# Editing an antibody against a Chloroflexota stress responsive protein

The target was a stress responsive protein from Chloroflexota, possibly a single domain of it.

Target sequence: MIQHIVLFRLNESVDDLLVSDLMANFEALPAAIPEIEHLEVARDIVGRPVSCHFGLVSRFADREALQRYQAHPVHVAAFERTKAHLDHMLVLDYELEA

Starting antibody Fv, numbered sequentially along each chain: VH: QVQLVQSGAEVKKPGASVKVSCKASGYKSTIFLDNWVRQAPGQGLEWIGWIFGILDLTKYNEKFKGRVTMTRDTSISTAYMELSRLRSDDTAVYYCATIIVIGGKRRIYWGQGTLVTVSS VL: DIQMTQSPSSLSASVGDRVTITCKASQNISRVIAWFQQKPGKAPKALIYSASSLQSGVPSRFSGSGSGTDFTLTISSLQPEDFATYYCQQYYDEPYTFGQGTKLEIK

This is the structural model for those sequences.
């Protein structure tokens, strides 16, 4: 089982409504992408200078499932919408132990 | 409880078009993957395609490419499937089979079916 | 296209019996399979998704298992309302495809 964590820092012109819209696109992914074992989409609530705006906590059975997820047209569409407003992102992928 | 209600039965001539609707109730969400499936009399199930309305994406079975169009009106929670240039072997019950995400979990619901009869 | 082959095509059983229906995919589909129940003149009803996940409102006597190419639907103790036709469906790759169905009849 692979844990896939993504943190999005958006451009400073982005407002809360846009953040909510971008989050909703990712929240919808489990409907179309069966490789998603778990997906949590969460907004940062503290707002420190080092904080992201929102992030994803997700799980996949193996590396092949993660690759199919990342290449899935629905994921690509959701990511491209966020990418248009993205300052930077951080990604962490690790194996969950039994 | 989520319920999908489809439009009524239709009788069409070869060469015509049909547009079937599928309205969701009992759950308010923009998170729908609407599949369309058909079943010819006495036969199994055949997938036609899906529409993912939130991102305005569609995927059609190549068998129906050029003859099928799927749309969604989110304001009334209704999906549509239009099949054109009908022929007698398009006679079937047409189902919407919609996937909804609740708390990160998938739920699959079927409409009651719409009989489309294509006859000379 | 991925072919889904169900067996048996029909099955006779009694109330209280344990029943197993199998589905074989023509290629690896991971766990990306659903199971549906259909009674005559009615729409299909979802039972299982993701090989083993029970749809909300489905009795716990229904279970699914398998990964890769070989999958099973099990009914642990048949009830009168369980006599129907059962379909598997892969949704791993488009076009999504169904098995031919298994008709479960009263003995």
């Amino acid at each position: 089982m692979i844990q896939h964590i993504v943190l999005f820092r958006l451009n400073e012109s982005v407002d809360d409504l846009l953040v909510s819209d971008l989050m909703a696109n990712f929240e919808a992914l489990p409907a179309a992408i069966p490789e998603i074992e778990h997906l949590e989409v969460a907004r940062d609530i503290v707002g420190r200078p080092v904080s992201c705006h929102f992030g994803l906590v997700s799980r996949f059975a193996d590396r092949e499932a993660l690759q199919r997820y990342q290449a899935h047209p629905v994921h690509v569409a959701a990511f491209e919408r966020t990418k248009a407003h993205l300052d930077h992102m951080l990604v962490l992928d690790y194996e969950l132990e039994a | 409880q989520v319920q999908l209600v489809q439009s009524g039965a239709e009788v069409k001539k070869p060469g015509a078009s049909v547009k079937v609707s599928c309205k969701a109730s009992g759950y308010k969400s923009t998170i729908f993957l609407d599949n369309w499936v058909r079943q010819a009399p006495g036969q199994g199930l055949e997938w036609i395609g899906w529409i993912f309305g939130i991102l305005d994406l569609t995927k059609y079975n190549e068998k129906f490419k050029g003859r099928v169009t799927m749309t969604r009106d989110t304001s009334i929670s209704t999906a549509y499937m239009e099949l054109s240039r009908l022929r007698s072997d398009d006679t079937a019950v047409y189902y919407c089979a919609t996937i909804i995400v609740i708390g990160g979990k998938r739920r699959i619901y079927w409409g009651q079916g719409t009989l489309v009869t294509v006859s000379s | 296209d991925i072919q889904m082959t169900q067996s048996p095509s029909s099955l006779s059983a009694s109330v209280g019996d344990r029943v197993t229906i199998t589905c074989k995919a023509s290629q690896n589909i991971s766990r990306v399979i659903a199971w549906f129940q259909q009674k005559p003149g009615k729409a299909p009803k979802a039972l299982i998704y993701s090989a083993s996940s029970l749809q909300s409102g489905v009795p716990s006597r229904f279970s699914g298992s398998g990964s890769g190419t070989d999958f099973t639907l099990t009914i642990s103790s048949l009830q009168p309302e369980d006599f129907a036709t059962y379909y598997c469906q892969q949704y791993y790759d488009e076009p999504y495809t169904f098995g031919q169905g298994t008709k479960l009849e009263i003995k």

Every structure and every effect on binding that we'll discuss came from computer prediction, and none from a laboratory measurement.

## Heavy F52L

Heavy F52L was predicted to be favorable for binding. In CDR-H2, the original phenylalanine lay against Ala28 and Val74 of the target, and leucine kept only Val74. Nearby, heavy Ile31 picked up the target's Glu27, while heavy Ile54 and Leu55 lost some contact. Perhaps a smaller hydrophobic side chain fitted more comfortably between these helices, although the contacts alone didn't explain the gain. This mutant became the working design.

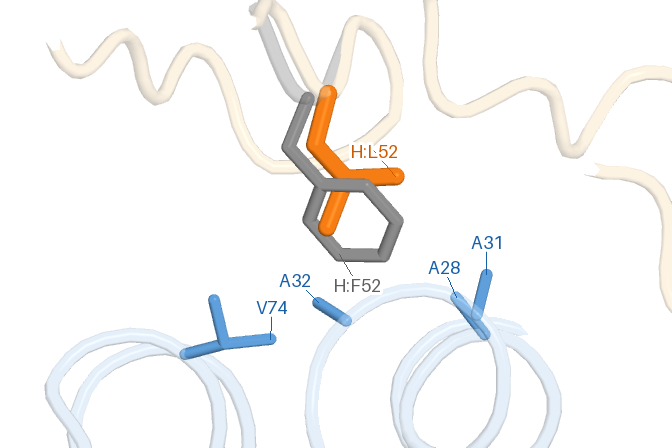
Heavy F52L near the target's Ala28 and Val74, with the old side chain gray, the new one orange and target residues blue. In every panel, a dashed line is a polar contact in that particular model; the discussion ignores those that don't recur across predictions.

## Light Y92F

The light Y92F mutant behaved, in the prediction, much like the working design. Tyrosine here in CDR-L3 rested against the target's Arg68 and hydrogen-bonded to it through the backbone. Phenylalanine did both as well, so the hydroxyl seemed dispensable. We kept the tyrosine.

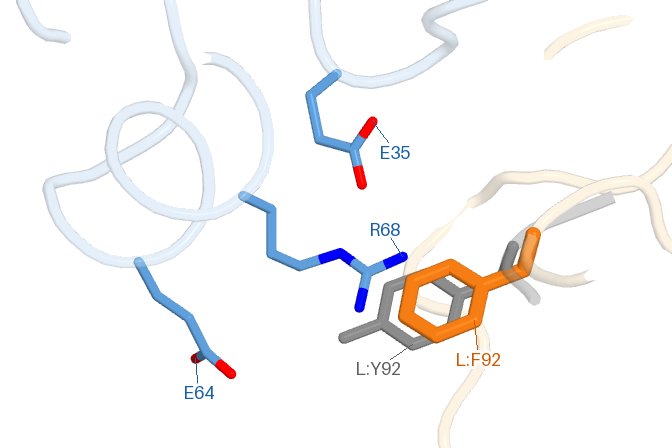
Light Y92F beside the target's Glu35, Glu64 and Arg68.

## Light V32Y and Y96R

Here we modeled light V32Y with light Y96R, and the pair appeared to enhance binding. In CDR-L1, valine had touched the target's Pro34, and the larger tyrosine extended along that loop to Glu35. In CDR-L3, light Tyr96 had no consistent partner, whereas arginine donated a hydrogen bond to the backbone of the target's Ala32. Either could have helped, and we couldn't divide the credit. Both were carried forward.

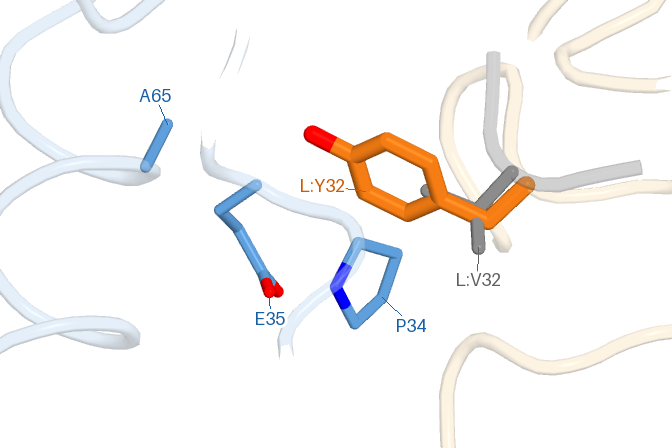
Light V32Y with the target's Pro34, Glu35 and Ala65.

## Light Y32N and Y92E

After light Y32N and Y92E, the antibody was expected to bind far more loosely. Light Asn32 still met the target's Pro34 but no longer reached Glu35. Light Glu92 gave up the tyrosine's packing and hydrogen bonds with the target's Arg68. You might have expected a salt bridge there, but the new carboxylate instead sat near the target's Glu35. Lost packing and charge repulsion probably both contributed, and we kept neither edit.

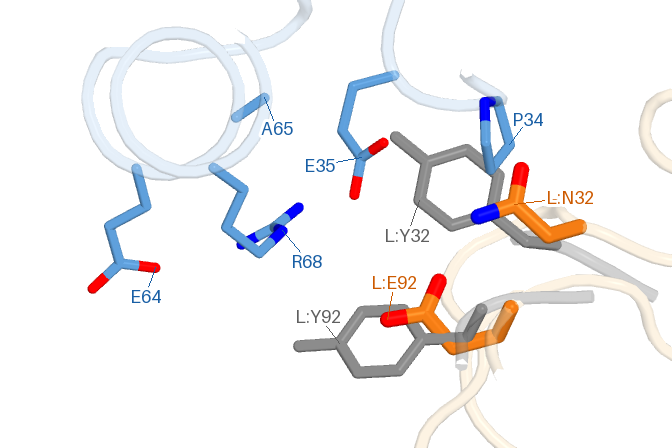
Light Y32N and Y92E around the target's Pro34, Glu35 and Arg68.

## Heavy I31K

Our model suggested that heavy I31K enhanced recognition of the target. Isoleucine in CDR-H1 had leaned on the target's Glu27 and Ala28. Lysine preserved that packing, added the target's Ala24 and formed a salt bridge with Glu27. Heavy Leu55 also gained contact with the target's Ala77.

Why might lysine suit this spot? Its hydrocarbon stem can lie along a helix while its charged tip pairs with an acid, which isoleucine cannot do. The edit joined the working design.

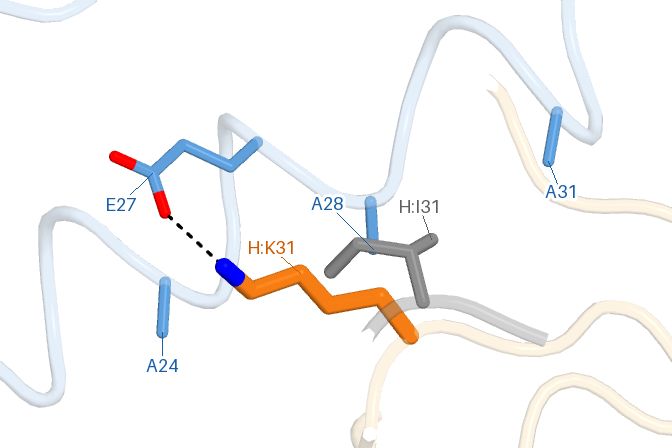
Heavy I31K beside the target's Ala24, Glu27 and Ala28.

## Heavy L55E and light Y92R

Following heavy L55E and light Y92R, predicted binding was much weaker. Heavy Leu55, in CDR-H2, had nestled among the target's Asn25, Ala77, Ala78 and Arg81, with a backbone hydrogen bond to Arg81. Glutamate only grazed that arginine. Light Arg92 retained the packing and backbone bond to the target's Arg68, but brought like charges together.

Heavy Lys31 also shifted, leaving the target's Glu27 and Ala28 for Asp21 and Asn25. Emptying a largely hydrophobic site seemed a likely cost, though we couldn't separate it from the repulsion. Both edits were dropped.

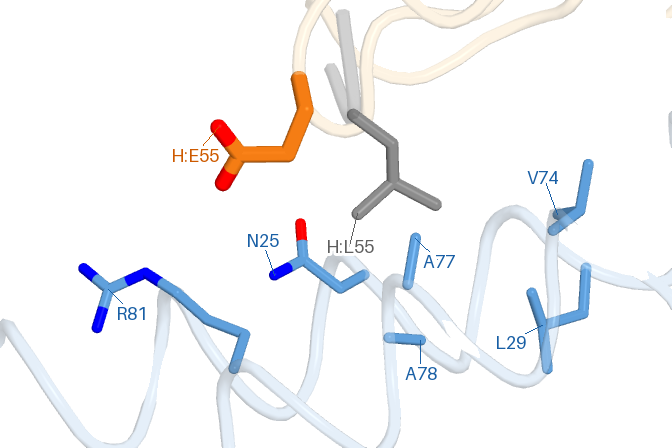
Heavy L55E among the target's Asn25, Ala77, Ala78 and Arg81.

## Light Y91L

Light Y91L was computed to be about neutral for binding. The CDR-L3 tyrosine had pressed against the target's Pro34, which leucine hardly reached. Meanwhile heavy Arg106, in CDR-H3, gained contact with that proline and hydrogen bonds to the target backbone at Pro30 and Ile33, possibly compensating. The working design stayed as it was.

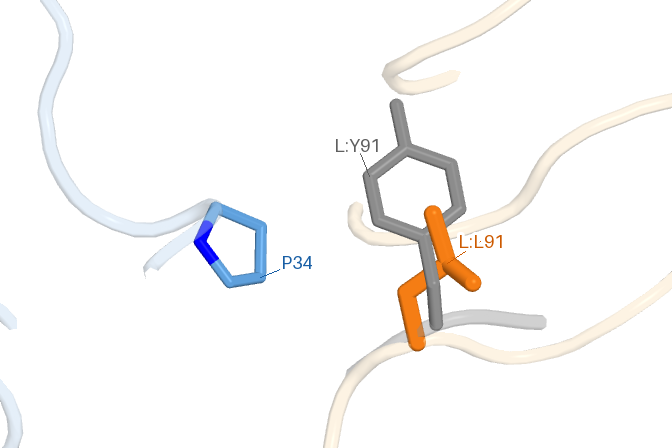
Light Y91L next to the target's Pro34.

## Heavy L57V and light Y91L

The mutant combining heavy L57V with light Y91L behaved as an improved binder in the prediction. In CDR-H2, valine kept the target's Val74 and exchanged Ala77 for Pro73. Heavy Trp50 gained the target's His72, and heavy Leu55 regained Val74, although heavy Asp56 lost a salt bridge to Arg81. Light Leu91 again only brushed the target's Pro34, with heavy Arg106 bonding to the backbone of Pro30.

Since Y91L alone had been neutral, L57V was the likelier source of the gain, at least in this combination. The shorter side chain may have let its loop settle against the helix. We carried both forward.

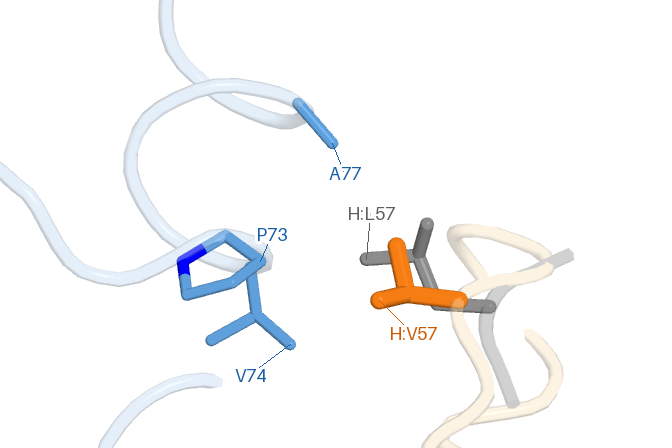
Heavy L57V with the target's Pro73, Val74 and Ala77.

## Light Y32R and L91A

Next we modeled light Y32R with light L91A, and they appeared to impair binding. Light Arg32 held on to the target's Pro34 and formed a salt bridge with Glu37, but lost the tyrosine's contact with Glu35. Light Ala91, like leucine, scarcely met Pro34, while heavy Arg106 moved against it. The new salt bridge apparently didn't repay what the two smaller or more flexible side chains cost. Neither edit was retained.

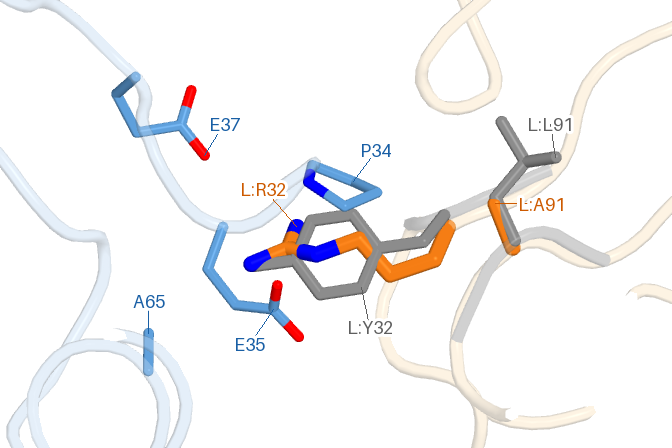
Light Y32R and L91A near the target's Pro34, Glu35 and Glu37.

## Light R31S and Y92F

After light R31S and Y92F, the antibody was expected to bind about as before. Light Arg31, in CDR-L1, had only skimmed the target's Glu37, and serine made no steady contact. Light Phe92 lost a hydrogen bond that the tyrosine by then made to the target's Glu64, but preserved the interactions with Arg68. Again, the ring and backbone seemed to matter more than the hydroxyl. We left the working design alone.

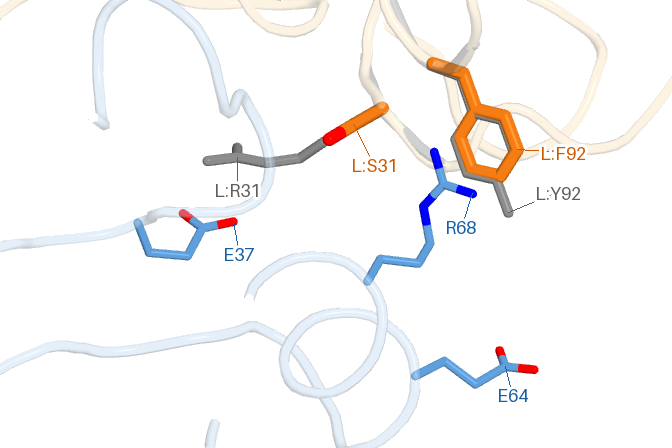
Light R31S and Y92F with the target's Glu37, Glu64 and Arg68.

## Heavy L52G and L55I

Our model suggested that heavy L52G with heavy L55I severely hindered recognition. Glycine left no side chain to meet the target's Val74. Isoleucine kept most of heavy Leu55's neighbors, but lost the target's Ala77 and the backbone bond to Arg81. Heavy Ile54 lost its own backbone bond to that arginine, and heavy Lys31 let go of the target's Ala28 and its salt bridge with Glu27. A cavity, a more flexible loop or isoleucine's branching could each have unsettled this region. We discarded the pair.

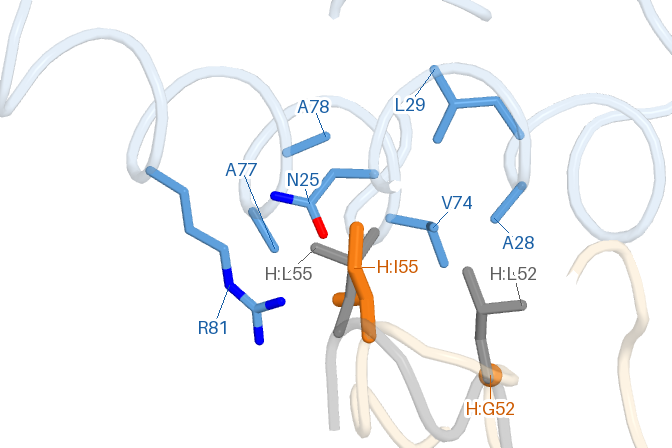
Heavy L52G and L55I facing the target's Val74, Ala77 and Arg81.

## Heavy K59R

Following heavy K59R, the antibody was predicted to bind about as strongly as before. Arginine in CDR-H2 made fuller contact with the target's Pro73 than lysine had, but heavy Val57 lost that same proline. It looked like an even trade, and the lysine stayed.

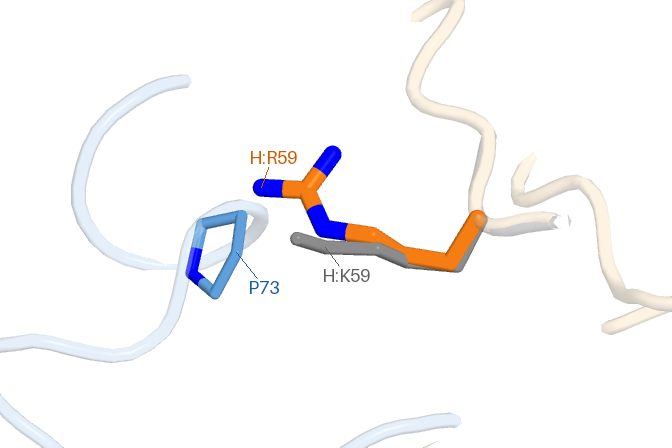
Heavy K59R beside the target's Pro73.

## Heavy L33I and light Y32K

Heavy L33I with light Y32K was predicted to be highly unfavorable for binding. In CDR-H1, isoleucine touched the target's Ala31 and Ala32, just as leucine had. Light Lys32 kept the target's Pro34 and Glu35, adding a hydrogen bond to the Pro34 backbone and a salt bridge with Glu37.

Those local contacts didn't explain the drop. One clue was that heavy Lys31 again lost the target's Ala28 and the Glu27 salt bridge, perhaps because branching at heavy position 33 disturbed their shared loop. Neither edit went forward.

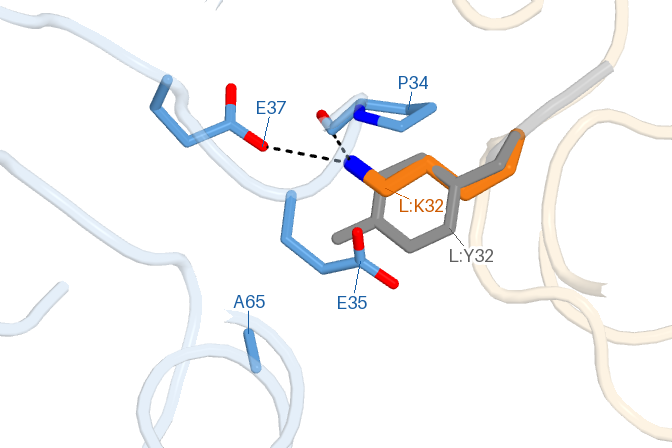
Light Y32K with the target's Pro34, Glu35 and Glu37.

## Light R31K and Y32L

The mutant carrying light R31K and Y32L behaved, by prediction, as an equivalent of the working design. Light Lys31 turned a marginal contact with the target's Glu37 into a salt bridge. Light Leu32 covered the target's Pro34 and Glu35 as tyrosine had. Light Leu91 moved onto Pro34, while heavy Val57 slipped off the target's Pro73. So an aromatic ring seemed optional at light position 32, at least alongside this lysine. The working design was unchanged.

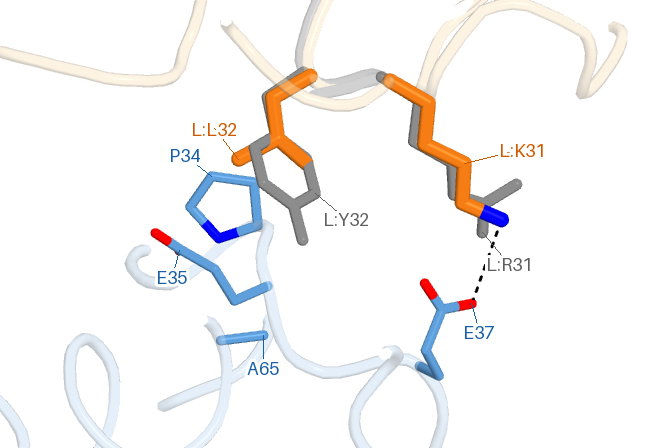
Light R31K and Y32L near the target's Pro34, Glu35 and Glu37.

## Heavy L52I and light Y32G

We modeled heavy L52I together with light Y32G, and they appeared to impair binding greatly. Heavy Ile52 touched the target's Ala28 as well as Val74, much as the original phenylalanine had. Light Gly32 lost the target's Glu35 and nearly all contact with Pro34. Elsewhere, heavy Leu55 lost the target's Val74, heavy Val57 lost Pro73, and light Tyr92 lost its bond to Glu64. Uncovering the target's loop was a plausible cause, but isoleucine may also have crowded its neighbors. We kept neither.

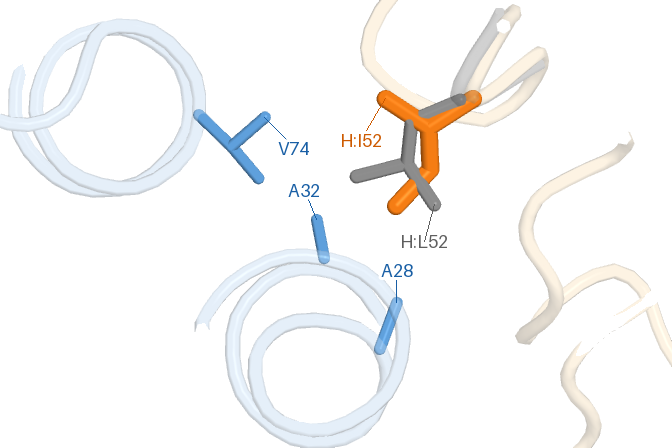
Heavy L52I with the target's Ala28, Ala32 and Val74.

## What this target wants from a binder

The best design overall carried heavy I31K, F52L and L57V, with light V32Y, Y91L and Y96R. It was predicted to bind far better than the start, and its interface was modeled with confidence.

Final sequence: VH: QVQLVQSGAEVKKPGASVKVSCKASGYKSTKFLDNWVRQAPGQGLEWIGWILGILDVTKYNEKFKGRVTMTRDTSISTAYMELSRLRSDDTAVYYCATIIVIGGKRRIYWGQGTLVTVSS VL: DIQMTQSPSSLSASVGDRVTITCKASQNISRYIAWFQQKPGKAPKALIYSASSLQSGVPSRFSGSGSGTDFTLTISSLQPEDFATYYCQQLYDEPRTFGQGTKLEIK

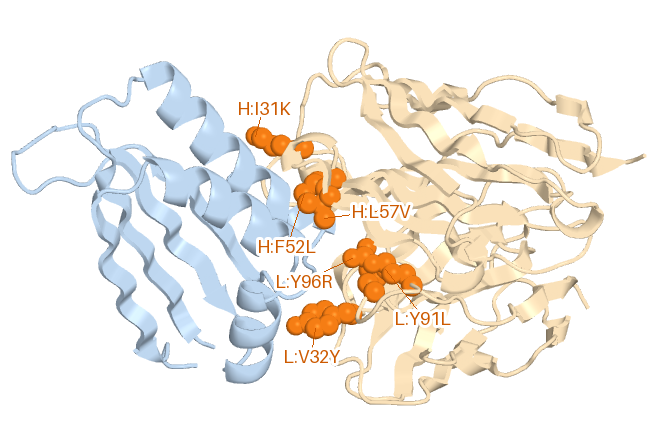
The whole final complex, with the target pale blue, the binder pale orange and the side chains changed from the start as orange spheres.

So what should you take away? On the target's helices, the predictions favored moderately sized hydrophobic side chains: leucine at heavy 52 against Val74, leucine at heavy 55 among Asn25, Ala77, Ala78 and Arg81, and valine at heavy 57 against Pro73 and Val74. They also favored lysine at heavy 31, paired with the target's Glu27. Heavy Leu33, Ile99 and Val101 covered the target's Ala31 throughout the path from first design to last, as far as those two structures showed.

Along the target's Pro34 and Glu35, the predictions favored a bulky, uncharged residue at light 32, either tyrosine or leucine. At light 92 they favored an aromatic ring against the target's Arg68, which also formed a salt bridge with light Asp93. Arginines at light 96 and heavy 106 supplied hydrogen bonds to the target's backbone.

The things to avoid all came from paired edits, so treat them as cautions. Predicted binding fell in mutants with a charge at heavy 55 or light 92, glycine at heavy 52, isoleucine replacing leucine at heavy 33, 52 or 55, or a small or charged residue at light 32. And no mutant that added a salt bridge to the target's Glu37 improved on the working design.